This site asks a helical binder to grip a surface made mostly of loops, where aromatic and aliphatic side chains lie beside acidic groups and exposed backbone. The nonpolar patches need covering without leaving their polar neighbours short of partners. The target is an FHA domain-containing protein from unclassified Chloroflexota.

Target sequence: MTDKGAGVICPSCGIENLPGTLFCVQCGTYLPSGGPLRTESFPEQERVPARPWRSEEGAEREKALSIDLEIVNTGREMTLALDSEILLGRLDAAHGIFPEVDLAADGGLEHGISRRHARVYMREGHCFIEDLDSTNGTFLNAERLTPYLPYRFNDGDTLSLGTMQLKIHVHTVD

Starting 66-residue minibinder: SSPVTENRVELMRKIFEAMRVALQAGEYELYFEVQEVALEKMRRYAGDPEAMREIRRLYREILGGQ

Backbone model:
Amino acid sequence: MTDKGAGVICPSCGIENLPGTLFCVQCGTYLPSGGPLRTESFPEQERVPARPWRSEEGAEREKALSIDLEIVNTGREMTLALDSEILLGRLDAAHGIFPEVDLAADGGLEHGISRRHARVYMREGHCFIEDLDSTNGTFLNAERLTPYLPYRFNDGDTLSLGTMQLKIHVHTVD
Amino acid sequence: SSPVTENRVELMRKIFEAMRVALQAGEYELYFEVQEVALEKMRRYAGDPEAMREIRRLYREILGGQ
């Protein structure tokens, strides 16, 4: 007996799916109620100007950035968009850890890479890397990073996760 | 498709495969935990409609008819 009461009716085929189902089990249509989000009808909270923003440093509003990572020991390259946070590490499905950059196949275990090793993101037009209290550390141009502290990085920098070296190239996507 | 789109699709495939394995093993707490990861990634990828089309197709292929 599955008493969810609030199942999701597929708009395409009309069958009821369990709450939280991403795609209709019958036809594959994406179901709009995906998360436990409880903001009833106030999506315009962000429409009200939150704070007077008068800085001259509002210059990088349209900077969409991507990075290329070259894994030095294997030569594998990856291109990633910084429109969202990028997790680097080793995938562990049993603990729900799915990094955008999964280094397990590149010898990540032998190089001392943690499952959640570091994260990369963009903020205010700048690129940051942050060690996530990895076992063997994160290094930017050979300097060890303090865990959870953001460090800026630039095009051409060298990153090390444990003993694995990655070369970073930063691009604007305009 | 771009390398960014391909990487996103590949990651989502791994997530859906993990959901299928958890579901088949009756590990429902893990299944829903991994589904939350899938939802978060898809929110981040919503601006990539090519990725989202392939992600929907993969979901049907891997988890459809479960």

All structures and binding outcomes here are computational estimates, and none has been measured.

## Mutant 1

Asn7Arg with Gln35Leu comes out far behind the starting design in the prediction. Binder Asn7 originally hydrogen-bonds to the backbone of target Thr79, while Gln35 bonds to the backbone of target Gly20 and rests against Leu22. Leucine's side chain cannot hydrogen-bond, but the mutant has no reliable pose and neither mutation is isolated. The start remains the current lead.

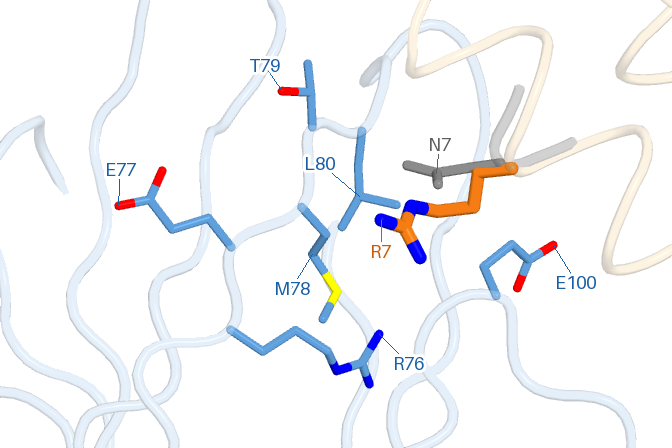
Asn7Arg near target Thr79 and Glu100, with the old side chain gray, the new one orange and target residues blue. In every panel, a dashed line is a polar contact in that particular model; only those that persist from model to model count as bonds in the text.

## Mutant 2

Arg8Lys with Ala18Leu is predicted to weaken binding greatly. In the current lead's first helix, Arg8 forms a salt bridge with target Asp83, and Ala18 lies against target Phe98. The mutant cannot be placed confidently, so shorter reach from lysine and crowding by leucine are only possibilities.

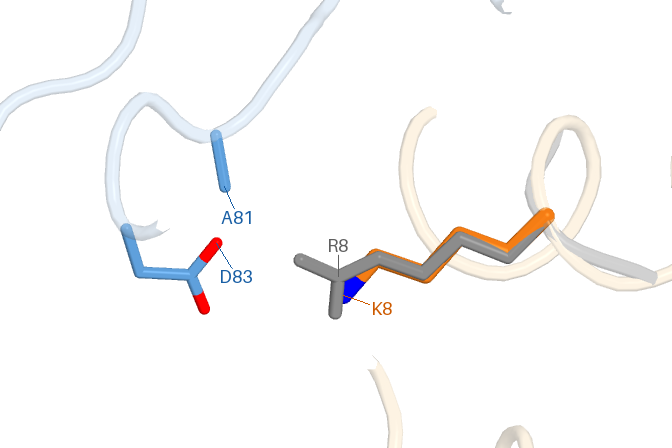
Arg8Lys laid onto the earlier pose, beside target Ala81 and Asp83.

## Mutant 3

For Tyr45Ala, the predicted effect is strongly negative. Alanine removes both a ring on the second helix and its hydrogen bond to target Glu100. No dependable pose emerges to show which loss matters.

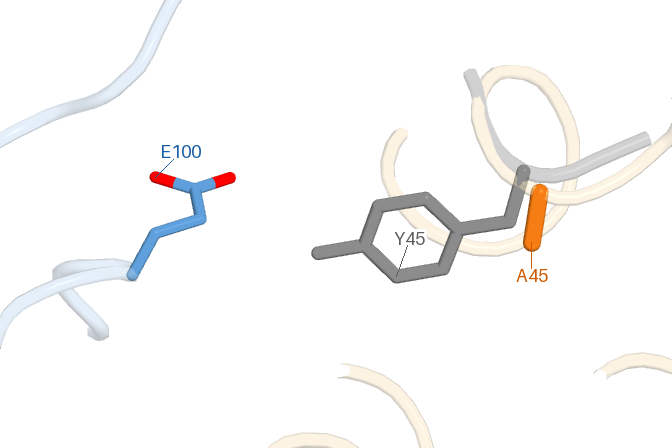
Tyr45Ala laid onto the earlier pose, beside target Glu100.

## Mutant 4

Lys14Leu falls far behind in the prediction. Binder Lys14 both touches target Leu91 and pairs with target Asp102. The mutant's placement is uncertain, but a shorter, branched, neutral side chain plausibly suits this mixed patch less well.

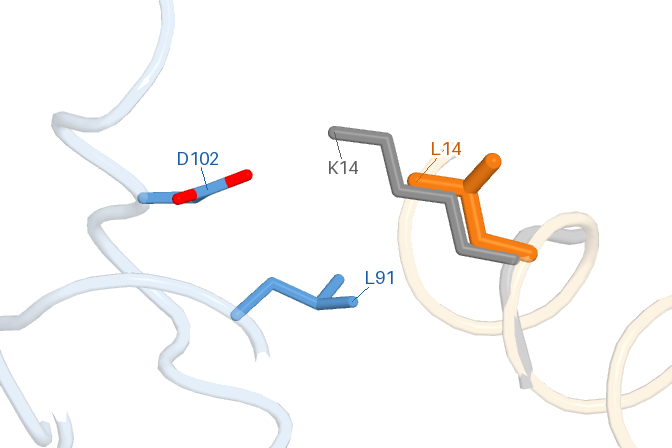
Lys14Leu laid onto the earlier pose, near target Leu91 and Asp102.

## Mutant 5

Leu30Arg with Arg60Ser is predicted to weaken binding. Binder Leu30 sits against target Ala94, which arginine only grazes, and Ser60 loses a marginal contact with target Gly28. The binder shifts, and its Arg44 and Arg56 lose their holds on the target's Glu85 backbone and Phe23, respectively. Either mutation could be responsible.

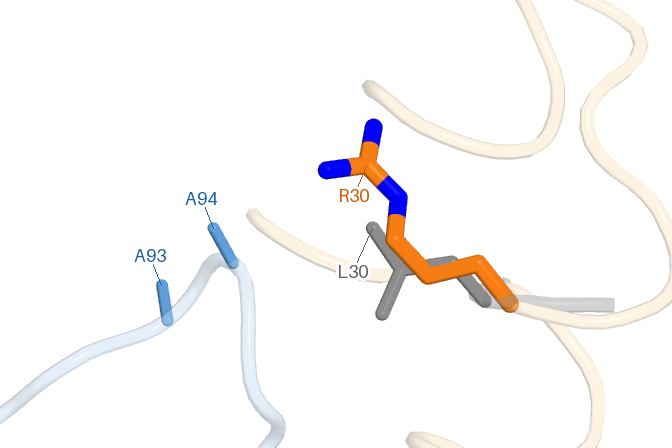
Leu30Arg near target Ala93 and Ala94.

## Mutant 6

Leu11Asn with Arg43Ala has a large negative predicted effect. Binder Leu11 covers target Phe98, Pro99 and Glu100, whereas asparagine, in a shifted pose, offers a hydrogen bond to the Pro99 backbone. That may be poor compensation for lost nonpolar contact. Binder position 43 has no steady partner either way, though it could act indirectly.

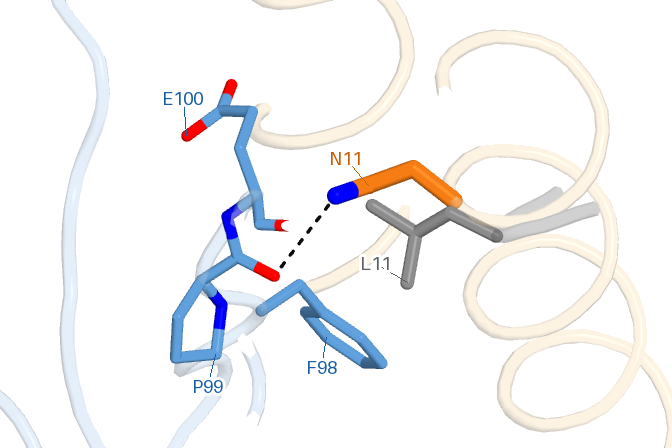
Leu11Asn beside target Phe98, Pro99 and Glu100.

## Mutant 7

Leu11Ile with Ile55Leu comes out behind in the prediction. Binder Leu55 fits more closely against target Phe23, but Ile11 keeps only target Glu100, and the hydrogen bonds from binder Asn7 and Tyr45 disappear. Branching nearer the backbone may spoil the fit at position 11, although the paired mutation clouds that inference.

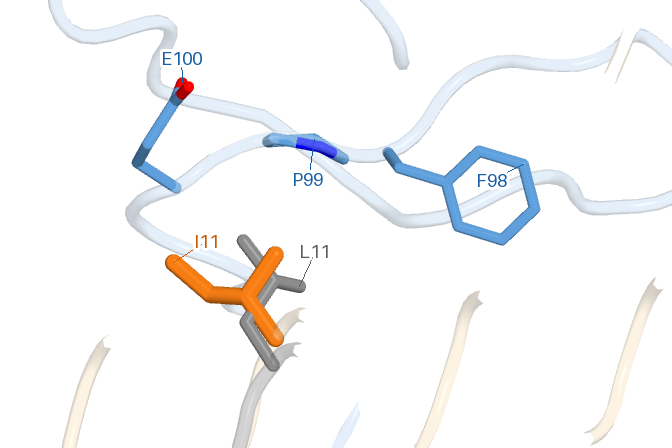
Leu11Ile beside target Phe98, Pro99 and Glu100.

## Mutant 8

Phe16Leu is predicted to weaken binding sharply. Binder Phe16 only brushes target Leu22, and the mutant has no trustworthy pose, so contacts do not explain the result. The ring may instead support the binder's own fold.

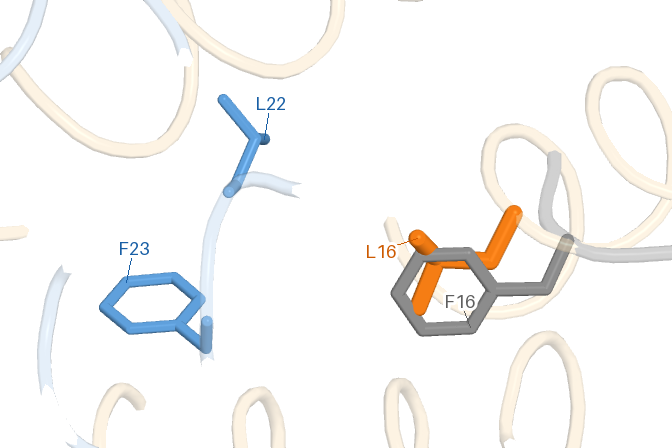
Phe16Leu near target Leu22 and Phe23.

## Mutant 9

Ala22Phe comes out ahead in the prediction and becomes the current lead. Alanine has no steady target contact, while the new ring reaches from the first helix to target Ala93. The pose adjusts, bringing binder Val37 against target Gly96. Added nonpolar contact apparently outweighs losing the hydrogen bond between binder Tyr45 and target Glu100.

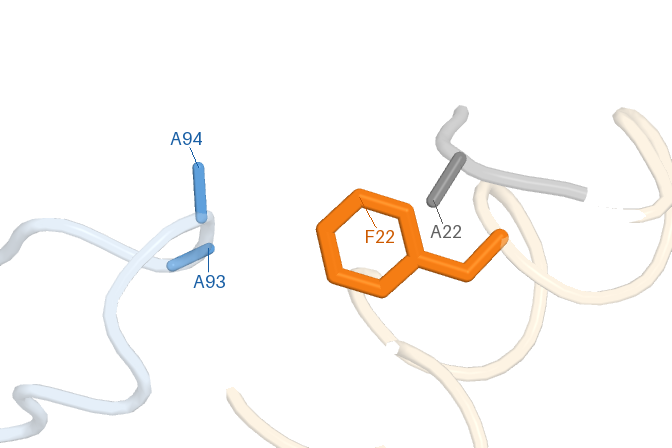
Ala22Phe beside target Ala93 and Ala94.

## Mutant 10

The predicted effect of Val37Leu is strongly negative. On the second helix, Val37 touches target Gly96 and Phe98, but leucine retains only Phe98. Binder Lys41 also loses its hydrogen bond to the Phe98 backbone, suggesting that one extra carbon disturbs a close fit.

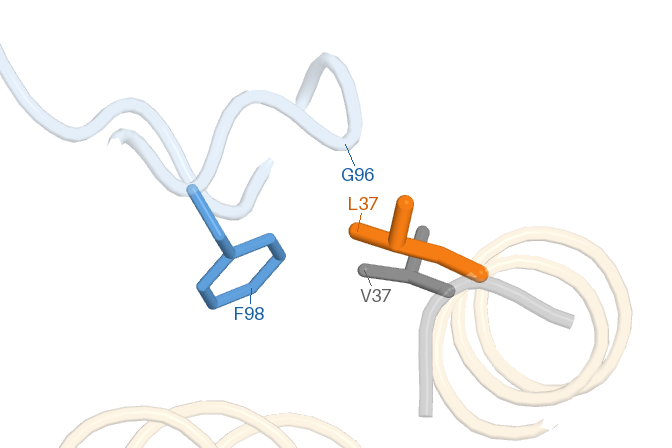
Val37Leu beside target Gly96 and Phe98.

## Mutant 11

Ala18Leu with Gly64Glu lands far behind in the prediction. In the current lead, Ala18 meets target Phe98, and loop residue Gly64 shares a backbone hydrogen bond with target Val25. The mutant cannot be positioned reliably. Both mutants containing Leu18 fare badly, which suggests limited room, but neither tests it alone.

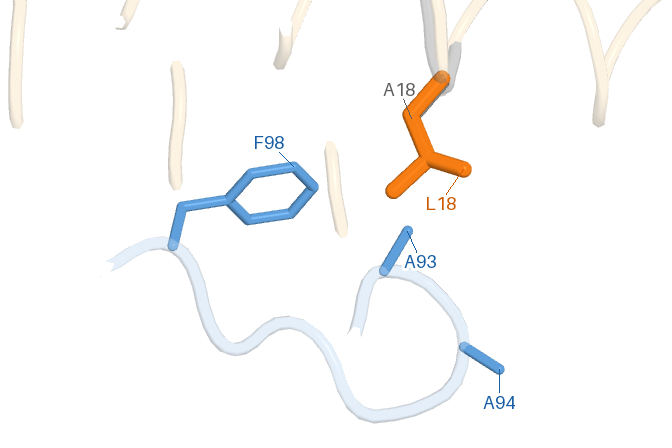
Ala18Leu laid onto the earlier pose, near target Ala93, Ala94 and Phe98.

## Mutant 12

Glu33Leu with Glu36Met is predicted to strengthen binding, and both mutations join the current lead. Binder Glu33 only skims target His95, whereas leucine settles against His95 and Gly96. Binder Met36 gains a faint contact with target Leu37, and binder Tyr59 picks up target Thr21. Nonpolar coverage from Leu33 seems the likelier contributor, though the pair does not separate them.

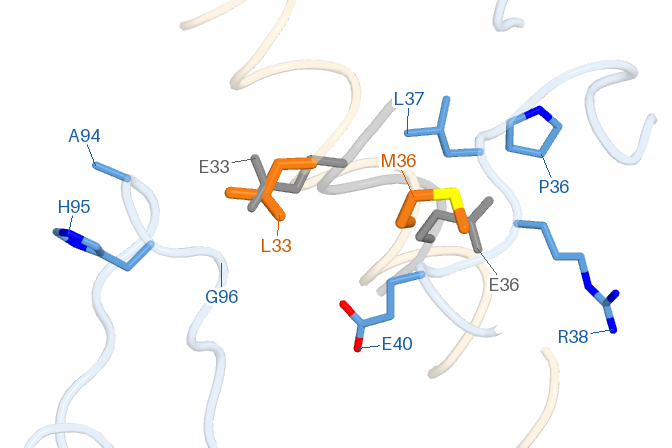
Glu33Leu and Glu36Met near target Leu37, His95 and Gly96.

## Mutant 13

Met36Glu with Arg56Glu leaves predicted binding about the same, so the current lead stands. Neither glutamate holds a target contact. Binder Arg56's packing against target Phe23 and its hydrogen bond to the Gly28 backbone vanish as the pose shifts, suggesting that these third-helix contacts are dispensable here.

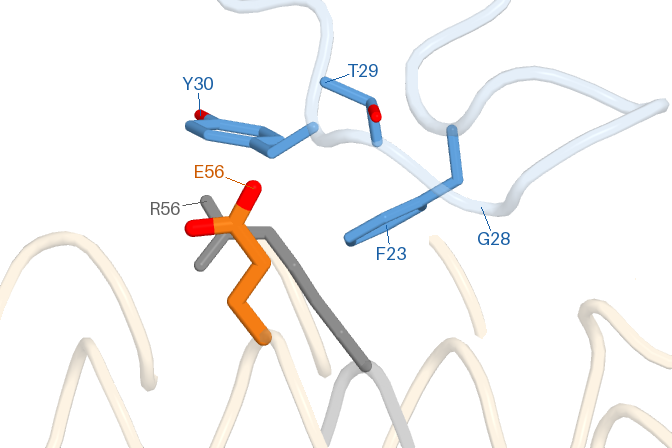
Arg56Glu near target Phe23 and Gly28.

## Mutant 14

Leu30Lys with Tyr59Lys has a positive predicted effect, and both are carried forward. Binder position 30 still meets target Ala94, but position 59 gives up target Thr21, Leu22 and Phe23.

The binder repositions, and its Gln35 and Leu39 leave target Leu22. On its first helix, Glu17 now meets target Leu22, Ala18 meets target Phe23, and Lys14 trades its salt bridge with target Asp102 for contact with target Tyr30. The gain may come from the first helix taking over this nonpolar patch.

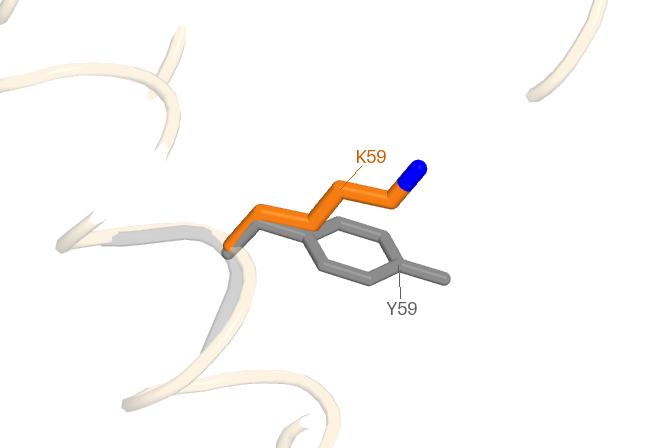
Tyr59Lys with the old binder laid onto the new pose, and no target residue close enough to draw.

## Mutant 15

Leu11Phe is predicted to weaken binding. The ring keeps target Phe98 and Glu100 and adds Pro99, but the pose moves. Binder Lys14 swaps target Tyr30 for Asp102, Glu17 leaves target Leu22, and Lys41 loses its bond to the target's Phe98 backbone. Extra bulk seems to buy local contact at the expense of the wider fit.

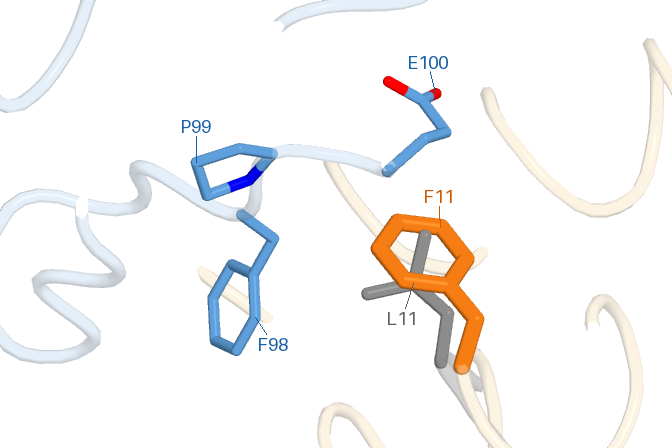
Leu11Phe beside target Phe98, Pro99 and Glu100.

## Mutant 16

The reversion Lys30Leu comes out behind in the prediction. Both side chains touch target Ala94, but with leucine the binder shifts and its Phe22 loses Ala94. This isolates a benefit from Lys30 in the current lead, perhaps through positioning. Charge alone is a doubtful explanation, since the earlier pair containing Arg30 also falls behind.

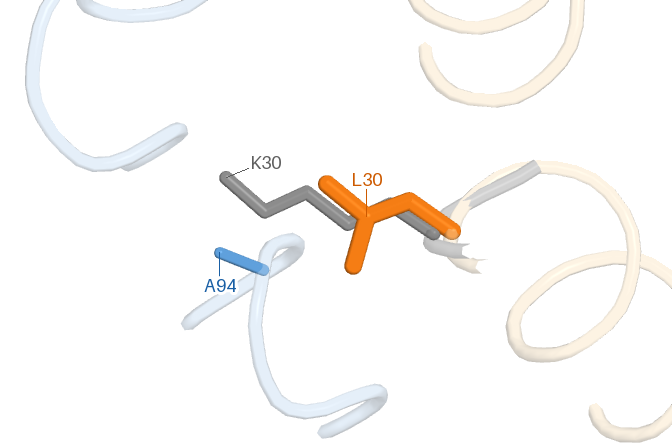
Lys30Leu beside target Ala94.

## Mutant 17

Met36Glu with Ala46Arg comes out about level in the prediction and is not kept. Although the pose shifts, neither binder position has a steady target contact before or after, which fits their tolerance of charge.

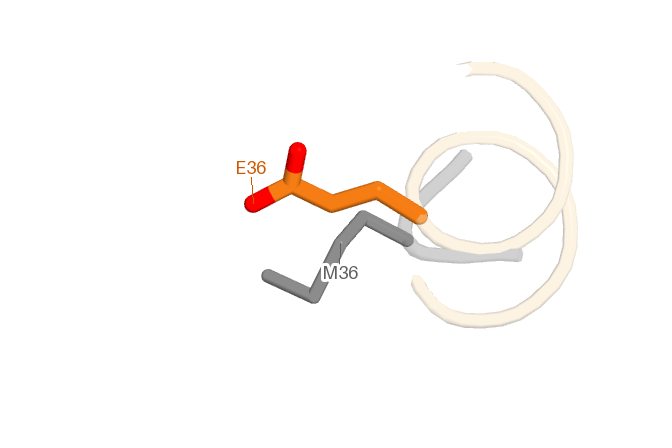
Met36Glu, with no target residue near enough to draw.

## Mutant 18

For Glu6Val with Asn7Gln, the predicted effect is roughly neutral, and the current lead stays. Binder position 6 remains unengaged, while Gln7 loses the backbone hydrogen bond and only grazes target Thr79 and Glu100. Binder Lys14 exchanges target Tyr30 for the Asp102 salt bridge, which may compensate.

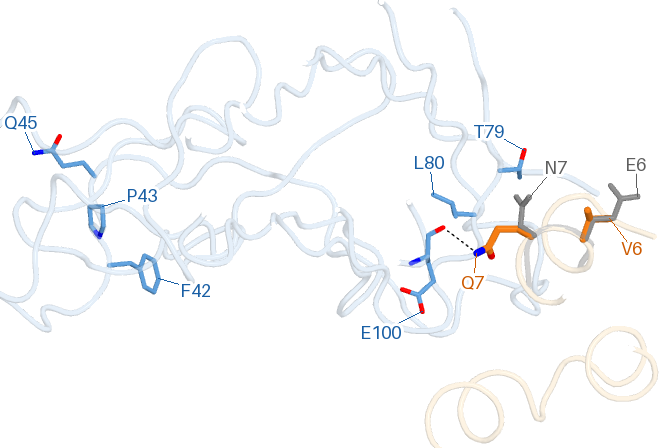
Glu6Val and Asn7Gln near target Thr79, Leu80 and Glu100.

## Mutant 19

Phe22Ser with Leu33Val is predicted to weaken binding greatly. The smaller side chains give up their contacts with target Ala93, Ala94, His95 and Gly96. The shifted first helix also loses contacts with target Leu22, Phe23 and Tyr30, although binder Tyr45 regains its bond to target Glu100. Lost reach is a plausible cause, but each mutation's share is unknown.

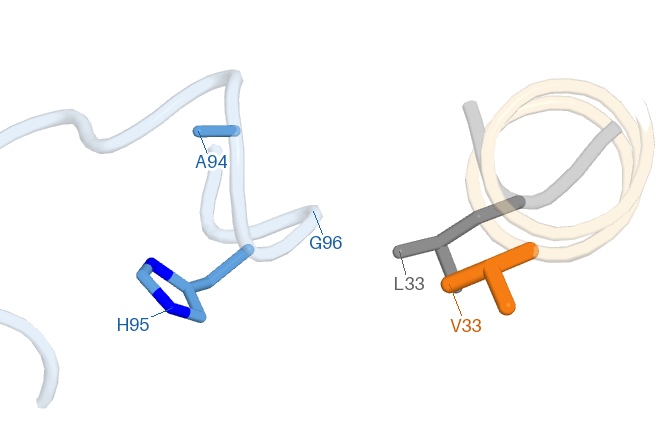
Leu33Val near target Ala94, His95 and Gly96.

## What the predictions favor

Mutant 14 is the best design overall. It carries Ala22Phe, Leu30Lys, Glu33Leu, Glu36Met and Tyr59Lys, and comes out far ahead of the start in the prediction, with a confidently modelled interface.

Final sequence: SSPVTENRVELMRKIFEAMRVFLQAGEYEKYFLVQMVALEKMRRYAGDPEAMREIRRLKREILGGQ

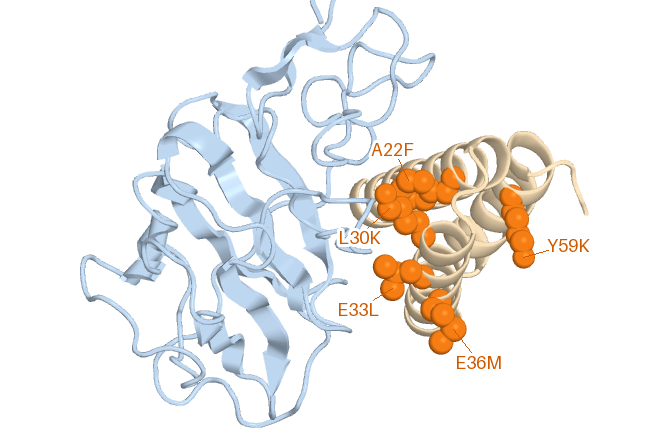
The final complex, with the target pale blue, the binder pale orange and side chains that differ from the start as orange spheres.

The predictions favor an interface carried by the first two helices, with binder Leu11, Ile15, Ala18, Val34 and Val37 surrounding target Phe98. Shape appears to matter here: leucine fares best at 11, valine at 37 and, less certainly, alanine at 18. Larger nonpolar groups suit the neighbouring target loop from Ala93 to Gly96, which binder Phe22 and Leu33 cover alongside Lys30. Binder Glu17, Ala18 and Val21 cover target Phe23.

Long basic side chains line the rim. Binder Arg8 pairs with target Asp83, Lys41 and Arg44 pair with target Glu100, and Lys14 lies against target Tyr30 and Leu91. Binder positions 6, 36 and 46 appear tolerant.

The predictions argue against adding bulk around target Phe98, shrinking binder positions 22 and 33 together, or replacing Lys14 with leucine. They also favor keeping binder Phe16 and Tyr45 aromatic, even though neither is among the final interface contacts.